# A nanobody on a site of tryptophan and acid

Our target is the HTH crp-type domain-containing protein from Sphingomonadales, possibly shown here as a single domain. Domains of this family typically bind DNA.

Target sequence: MSSGGTEDGMSQEGITPFLRVLRLILHSFLRQRMAWPGQRPEDMDIAFDIEAMAGTVGLSTGDMAAALDQLTGGGLIFWQNGVLRVMDPDGLVDAARVDPAQLSDWLSN

The binder is a nanobody, numbered sequentially along its chain.

Starting design: EVQLVESGGGLVQTGDSLRLSCAASGSISSKAIMAWFRQAPGKQRELVARVLSDGSTKYADFAKVRFTISRDTAKQTVYLQMSSLRPEDTAVYYCAVSENFRNYWGQGTQVTVSS

Predicted structure:
Amino acid sequence: MSSGGTEDGMSQEGITPFLRVLRLILHSFLRQRMAWPGQRPEDMDIAFDIEAMAGTVGLSTGDMAAALDQLTGGGLIFWQNGVLRVMDPDGLVDAARVDPAQLSDWLSN
Amino acid sequence: EVQLVESGGGLVQTGDSLRLSCAASGSISSKAIMAWFRQAPGKQRELVARVLSDGSTKYADFAKVRFTISRDTAKQTVYLQMSSLRPEDTAVYYCAVSENFRNYWGQGTQVTVSS
Repeated sequence: MSSGGTEDGMSQEGITPFLRVLRLILHSFLRQRMAWPGQRPEDMDIAFDIEAMAGTVGLSTGDMAAALDQLTGGGLIFWQNGVLRVMDPDGLVDAARVDPAQLSDWLSN
Repeated sequence: EVQLVESGGGLVQTGDSLRLSCAASGSISSKAIMAWFRQAPGKQRELVARVLSDGSTKYADFAKVRFTISRDTAKQTVYLQMSSLRPEDTAVYYCAVSENFRNYWGQGTQVTVSS
């Protein structure tokens, strides 16, 4: 359920900053898989500049670090020293609440 | 913007060594991941090795004994030292850089290993 309008170009109505972090990570993962083929998901390292990415989702660097720590603690990702790895792709998809049409669009474009 | 230029390829004999180099023109992030891929005729491009900004490396199974990847962050350059080369290593070798949703590829350098 959503209501109201959005004030930034990266948010959708009713989407929390934490949900935007999840979706950014999922999108990064899928793009990296397409760009660097032939790697197993658990072997894929994503260069993740926390300062740049925090700005993208409207968080301070400190808040982004806290979010990444929570996701690491929950077993969805591993993050250290600017490198991110998706440890549970299915769990990430579920948590990011991306419907099949949106996911298909990302993979096709 | 960023261009990657490979060098060091050539024709060699089985058992020889070669060192490939790849330099980035233009600025890349110090956190970028640098890698080598290869593509033999009629085959898909495959990862040879990659190196993280902290120097950590990972290799494809075929490369882990005979090849060494390294980088010089100040020069924005990645190297691939190949030893004990075999005919099946014949391929175009590509440099790749990944950073913050951007992926760059070099033009490739041919390595040919004759029997």

The chemical problem is a mixed surface. Target Trp36 offers a broad aromatic face, with Ile46 and Ala47 nearby. Around them sit acids, Asp43, Asp45 and Asp49, but also the bases Arg31 and Arg85. A binder must cover the greasy part and still answer the charges. Our starting design puts Ile33, Ala35 and Ala96 on Trp36, points Arg50 and Lys58 at the acids, and lays its CDR3 loop towards Ser28 and Met53.

Everything here, structures and outcomes alike, is computed; no binding has been measured. Each design is compared with the baseline, the best design so far.

## 1. Arg50 and Phe101

The first design carries p.Arg50Trp + p.Phe101Ala. It ranks far worse, and the baseline stays. In the baseline, Arg50 in CDR2 forms a salt bridge with target Asp45, while Phe101 in CDR3 packs against Leu24, Ser28, Arg31 and Met53. With both changed, the model finds no reliable pose. Losing the positive charge opposite Asp45 may contribute, but the mutations are not separated.

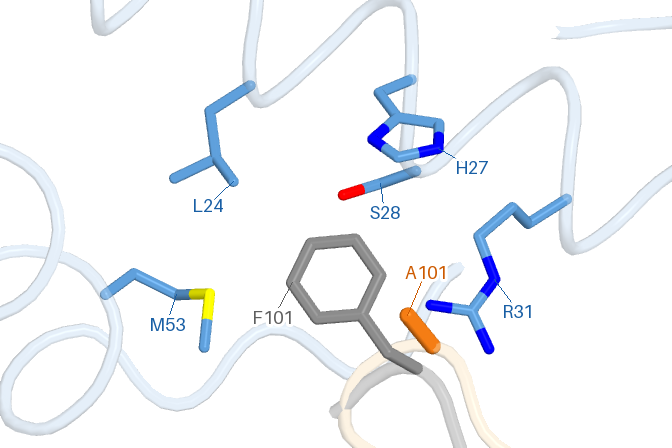
Close-up of p.Phe101Ala laid onto the earlier design's pose, with the old side chain gray, the new one orange, and target Leu24, His27, Ser28, Arg31 and Met53 blue. In every panel, a dashed line is a polar contact in that particular model; some don't hold up in repeat predictions, and the text doesn't count them.

## 2. Lys58

Next comes p.Lys58Asp, alone in CDR2. The calculation strongly disfavors it, so we keep the baseline. Lys58 pairs with target Asp43 and Asp45, despite having Arg85 close by. Aspartate brings a negative charge to an acidic patch, and repulsion is the likely reason that no dependable pose emerges.

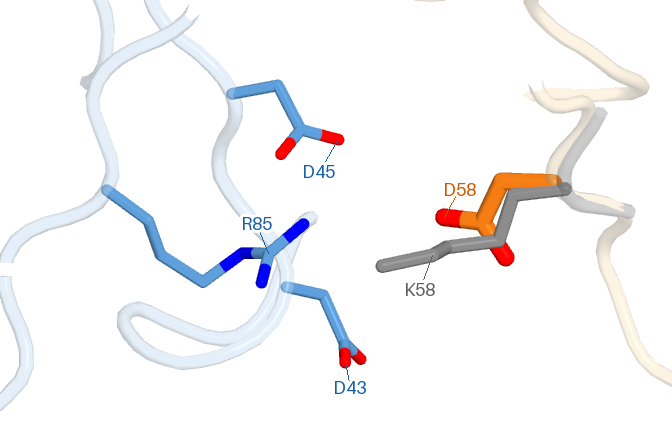
Close-up of p.Lys58Asp laid onto the earlier design's pose, with target Asp43, Asp45 and Arg85.

## 3. Lys31 and Ser98

Now p.Lys31Leu + p.Ser98His, one mutation in CDR1 and one in CDR3. This design ranks better, and both changes enter the baseline. Lys31 only grazes the target; Leu31 packs against Asp49 and Gly82. Ser98 already hydrogen-bonds to Gln32 and touches Trp36. His98 keeps both, reaches Ile46 and Ala47, and adds a hydrogen bond to the backbone of Ala47. A larger, aromatic yet polar side chain plausibly suits this mixed pocket, though the pair shares the credit.

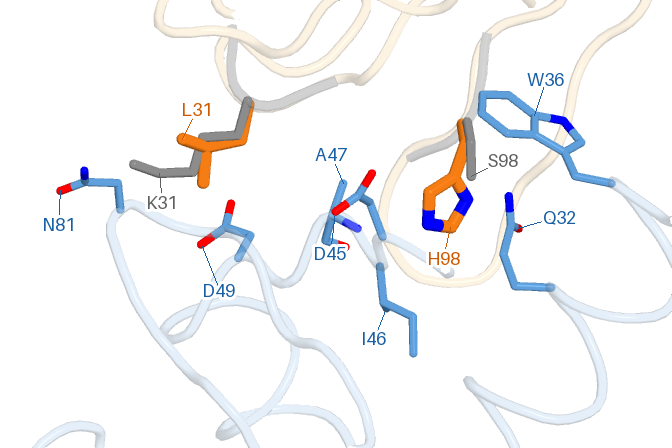
Close-up of p.Lys31Leu and p.Ser98His, with target Gln32, Trp36, Asp45, Ile46, Ala47, Asp49 and Asn81.

## 4. Asp54 and Asn100

The next design is p.Asp54Ser + p.Asn100Pro. It ranks far worse and is set aside. Asp54, in CDR2, has no lasting target contact. Asn100, in CDR3, does: its backbone bonds to that of Ala47, its side chain bonds to the backbone of Asp49, and it packs on Met53. Proline lacks the polar side-chain amide, a plausible part of the loss. Again no trustworthy pose appears, and the pair leaves the blame shared.

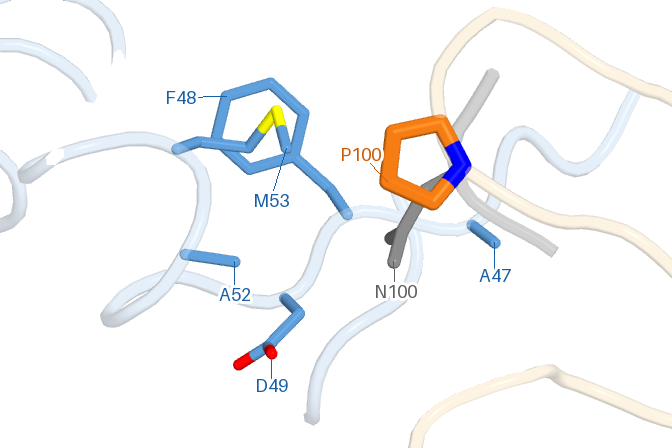
Close-up of p.Asn100Pro, with target Ala47, Phe48, Asp49, Ala52 and Met53.

## 5. Phe101

Here p.Phe101Pro stands alone. The calculation favors it, and Pro101 joins the baseline. That may surprise us, because the aromatic packing on Leu24, Ser28 and Met53 disappears; only the backbone hydrogen bond to Arg31 remains. Next door, Asn100 gives up its bonds to Ala47 and Asp49, but gains a hydrogen bond to Ser28 and packing on Ile46. The contacts don't settle why this exchange comes out ahead.

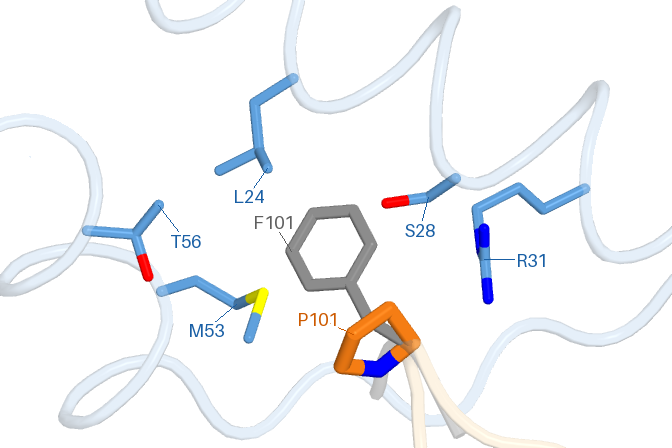
Close-up of p.Phe101Pro, with target Leu24, Ser28, Arg31, Met53 and Thr56.

## 6. Asn100 alone

With Pro101 in place, p.Asn100Pro is tried by itself. It is strongly disfavored, and Asn100 stays. The side chain now bonds to target Ser28 and rests on Ile46. Proline cannot replace that polar contact, which probably matters; the model loses its confident pose once more, this time with no second mutation to share the blame.

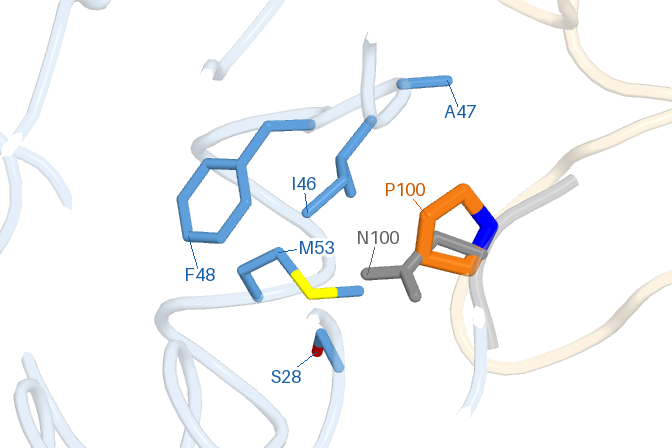
Close-up of p.Asn100Pro, with target Ser28, Ile46, Ala47, Phe48 and Met53.

## 7. Arg50 and Glu99

Consider p.Arg50Lys + p.Glu99Ser. The design ranks better, and both mutations are carried forward. Lys50 keeps the salt bridge with Asp45, adds hydrogen bonds to Gln39 and the backbone of Asp43, and is no longer listed as crowding Arg85. Preserving the positive charge while easing that repulsion is a reasonable explanation. Ser99, in CDR3, merely brushes Ala47, where Glu99 had no steady contact. Asn100 also regains its backbone bond to Ala47. We cannot divide the gain between the two mutations.

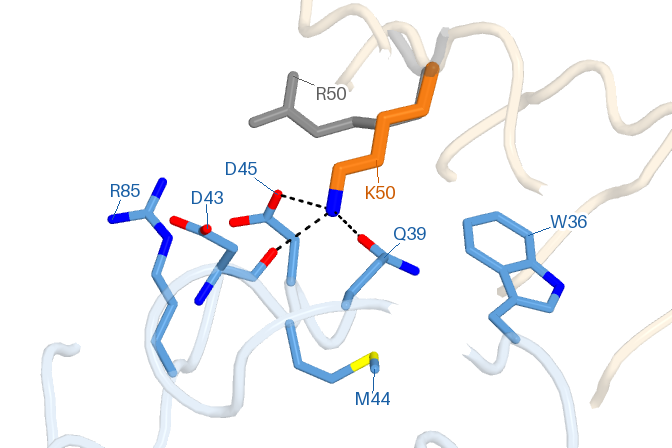
Close-up of p.Arg50Lys, with target Trp36, Gln39, Asp43, Met44, Asp45 and Arg85.

## 8. Ala35 and Asn103

Next, p.Ala35Gly + p.Asn103His. The ranking is essentially unchanged, so the baseline is retained. Gly35, in CDR1, has less to offer Trp36 than alanine did. In CDR3, His103 spreads over Arg31, Gln32, Ala35 and Trp36 of the target, but loses the hydrogen bond to Trp36. A smaller side chain at one position may offset a larger one at the other; the pair can't tell us.

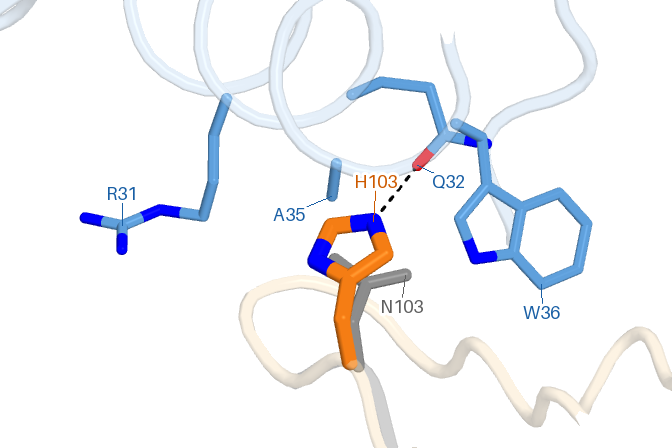
Close-up of p.Asn103His, with target Arg31, Gln32, Ala35 and Trp36.

## 9. Pro101

What about p.Pro101Ala? It ranks worse, and proline remains. Both residues lie only lightly against target Arg31 and Met53, so direct contact explains little. The visible change is next door: Asn100 loses its hydrogen bond to Ser28 and its packing on Ile46. Position 101 may therefore act through its neighbor.

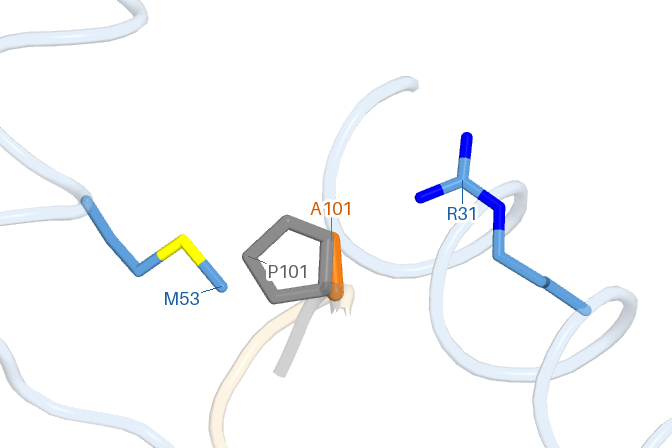
Close-up of p.Pro101Ala, with target Arg31 and Met53.

## 10. Leu52 and His98

The design p.Leu52His + p.His98Asn follows. It ranks far worse, leaving the baseline untouched. In CDR2, His52 still packs on Asp45 and Val83 and even bonds to Asp45. Asn98 keeps its hydrogen bonds but no longer packs on Ile46 or Ala47, perhaps because it is smaller. That alone hardly accounts for so large a drop.

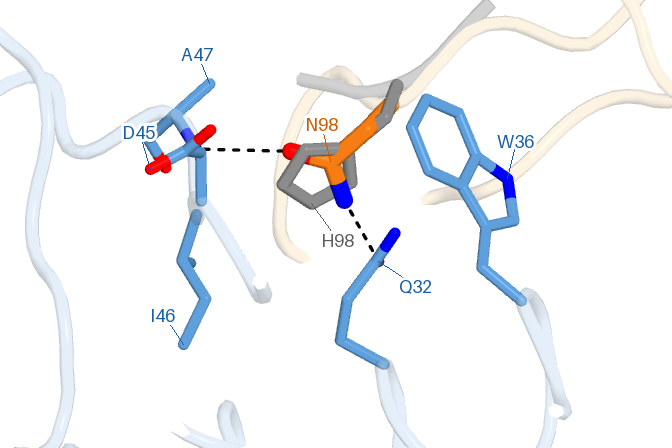
Close-up of p.His98Asn, with target Gln32, Trp36, Asp45, Ile46 and Ala47.

## 11. His98 and Asn100

Now two larger aromatics, p.His98Tyr + p.Asn100Trp. The calculation disfavors them, and neither is kept. Tyr98 covers the same target residues as His98 but forms none of its hydrogen bonds. Trp100 holds on to Ser28, yet trades Ile46 and the backbone of Ala47 for Ala52 and Met53. Lost polar contacts are a likely factor.

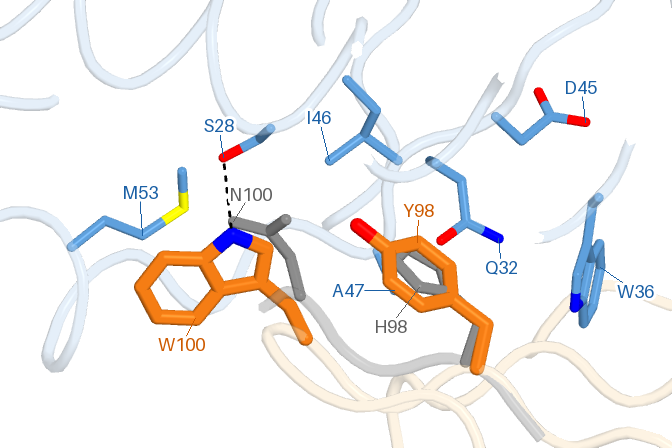
Close-up of p.His98Tyr and p.Asn100Trp, with target Ser28, Gln32, Trp36, Asp45, Ile46, Ala47 and Met53.

## 12. Leu31 and His98

We turn to p.Leu31Ile + p.His98Ser. This ranks worse, and the baseline holds. Ile31 finds Ala47, Phe48 and Asp49 but leaves Gly82. Ser98 retains Gln32 and Trp36 while losing the wider contact with Ile46 and Ala47, as we might expect from a smaller side chain. The two effects remain entangled.

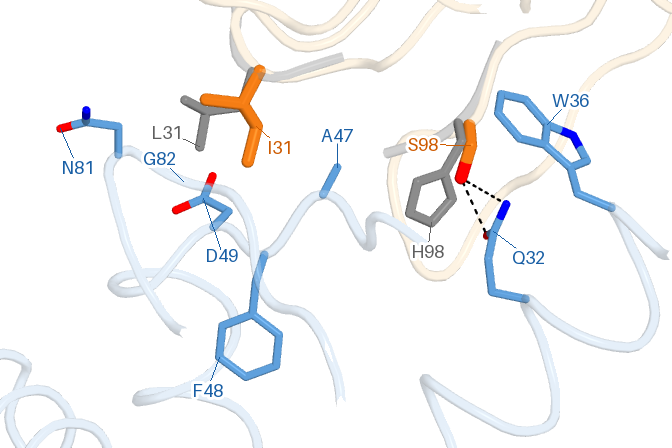
Close-up of p.Leu31Ile and p.His98Ser, with target Gln32, Trp36, Ala47, Phe48, Asp49, Asn81 and Gly82.

## 13. Ile33

A single CDR1 mutation, p.Ile33Pro, comes next. It ranks far worse, and Ile33 stays. Pro33 still meets Trp36 and Asp45 but drops Ala47. The damage spreads: Lys50 loses its salt bridge with Asp45, Leu31 leaves Asp49, and Leu47 leaves Gln39. Ser53 picks up contacts with Asp45 and Val83, which evidently do not compensate. The lost charge pairing is a plausible main cost.

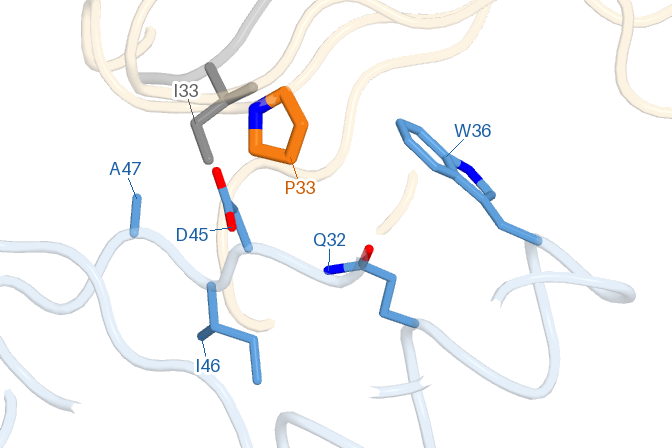
Close-up of p.Ile33Pro, with target Gln32, Trp36, Asp45, Ile46 and Ala47.

## 14. Ile33 and His98

A gentler change at 33 appears in p.Ile33Leu + p.His98Ser. Still, the design ranks worse and is not adopted. Leu33 keeps every contact of isoleucine and adds Ile46. Ser98 again gives up Ile46 and Ala47, and Asn103 loses its hydrogen bonds to Gln32 and Trp36. The smaller residue at 98 is the likelier weakness, though not an isolated one.

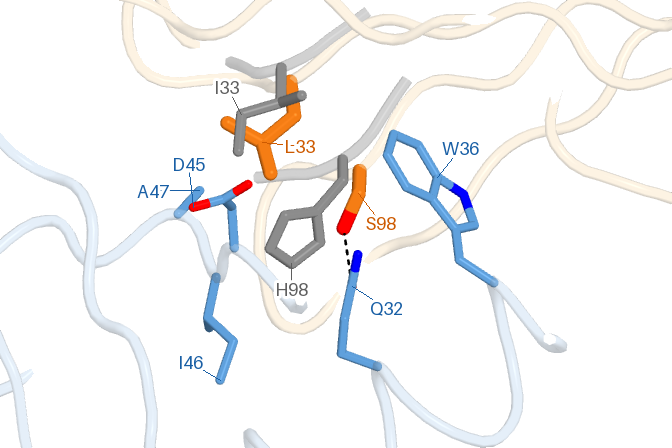
Close-up of p.Ile33Leu and p.His98Ser, with target Gln32, Trp36, Asp45, Ile46 and Ala47.

## 15. Ile33 and Pro101

Take p.Ile33Thr + p.Pro101Arg. It is strongly disfavored, and the baseline survives. Threonine is smaller and more polar than the isoleucine resting on Trp36, whereas Arg101 places a positive charge near target Arg31. That like charge may hurt, but without a credible pose we can't assign the cause.

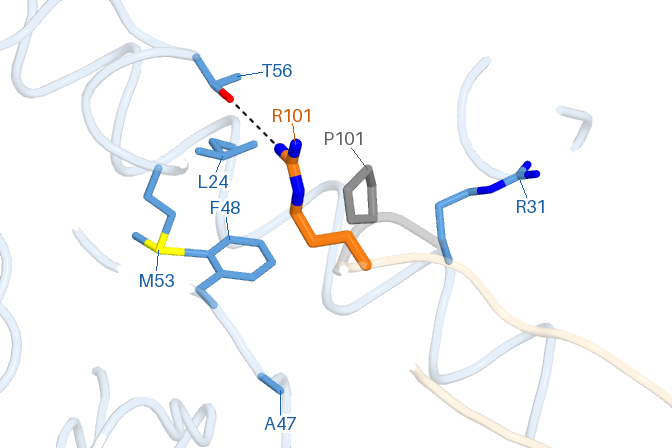
Close-up of p.Pro101Arg, with target Leu24, Arg31, Ala47, Phe48, Met53 and Thr56.

## 16. Ile33 and Asn100

In p.Ile33Gln + p.Asn100Phe, polarity moves in opposite directions. The result ranks far worse, and we return to the baseline. Gln33 touches the same target residues as Ile33. Phe100 packs on Ser28 and Met53 but loses the hydrogen bond to Ser28, the backbone bond to Ala47 and the contact with Ile46. Phenylalanine's nonpolar side chain can't restore that hydrogen bond, a probable part of the penalty.

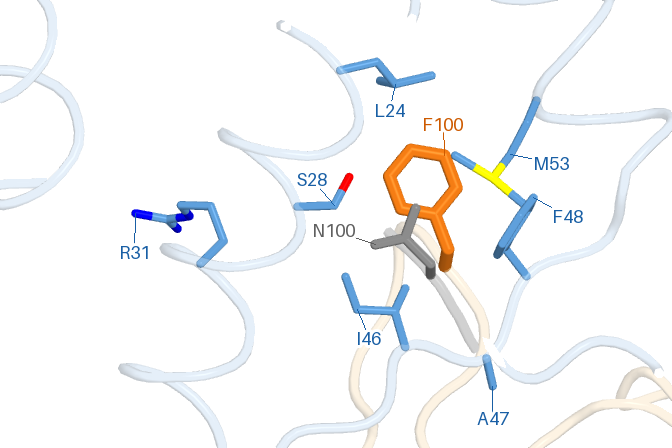
Close-up of p.Asn100Phe, with target Leu24, Ser28, Arg31, Ile46, Ala47, Phe48 and Met53.

## 17. Asn100 and Pro101

Finally, p.Asn100His + p.Pro101Gln. This design ranks worse, so the baseline stands. His100 only skims Ala47 and Asp49. Gln101 gains a hydrogen bond to Ser28, a backbone bond to Arg31 and packing on Met53. Those gains apparently don't repay what Asn100 provided.

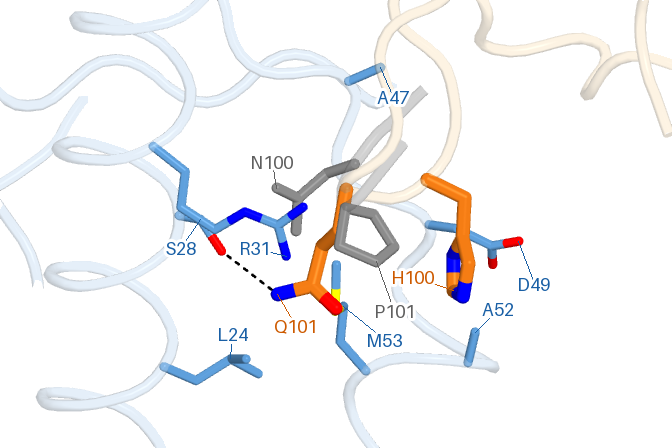
Close-up of p.Asn100His and p.Pro101Gln, with target Leu24, Ser28, Arg31, Ala47, Asp49, Ala52 and Met53.

## The best design

The overall best is the design from section 7, carrying p.Lys31Leu + p.Arg50Lys + p.Ser98His + p.Glu99Ser + p.Phe101Pro. It ranks far better than the start, with a confidently predicted interface.

Final design: EVQLVESGGGLVQTGDSLRLSCAASGSISSLAIMAWFRQAPGKQRELVAKVLSDGSTKYADFAKVRFTISRDTAKQTVYLQMSSLRPEDTAVYYCAVHSNPRNYWGQGTQVTVSS

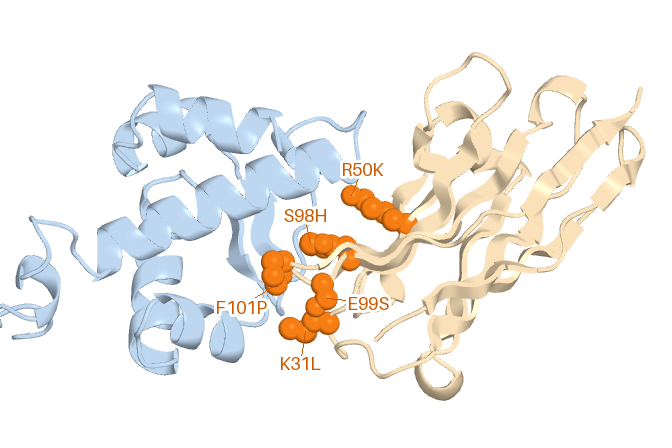
The whole final complex, with the target pale blue, the binder pale orange, and the side chains that differ from the start shown as orange spheres.

## What this target wants

The predictions favor positive charge in CDR2, facing Asp43 and Asp45. Lysine at 58 is the clearest case, since aspartate alone ruins the prediction; lysine at 50 looks good, though it arrived with Ser99.

Around Trp36, they favor a compact hydrophobic residue at 33 and advise against proline there. At 98, histidine combines packing with hydrogen bonding. Serine, asparagine and tyrosine all appear in poorer designs, but always beside another mutation.

Asn100 deserves protection: proline alone is strongly disfavored, and designs with tryptophan, phenylalanine or histidine also fall behind, each with a partner mutation. At 101, proline outranks both phenylalanine and alanine in direct tests, even though it touches little. Leucine at 31 is promising but never isolated.

So keep the positive charges opposite the acids, cover Trp36 without giving up polar contacts, and don't assume that more contact means a better prediction.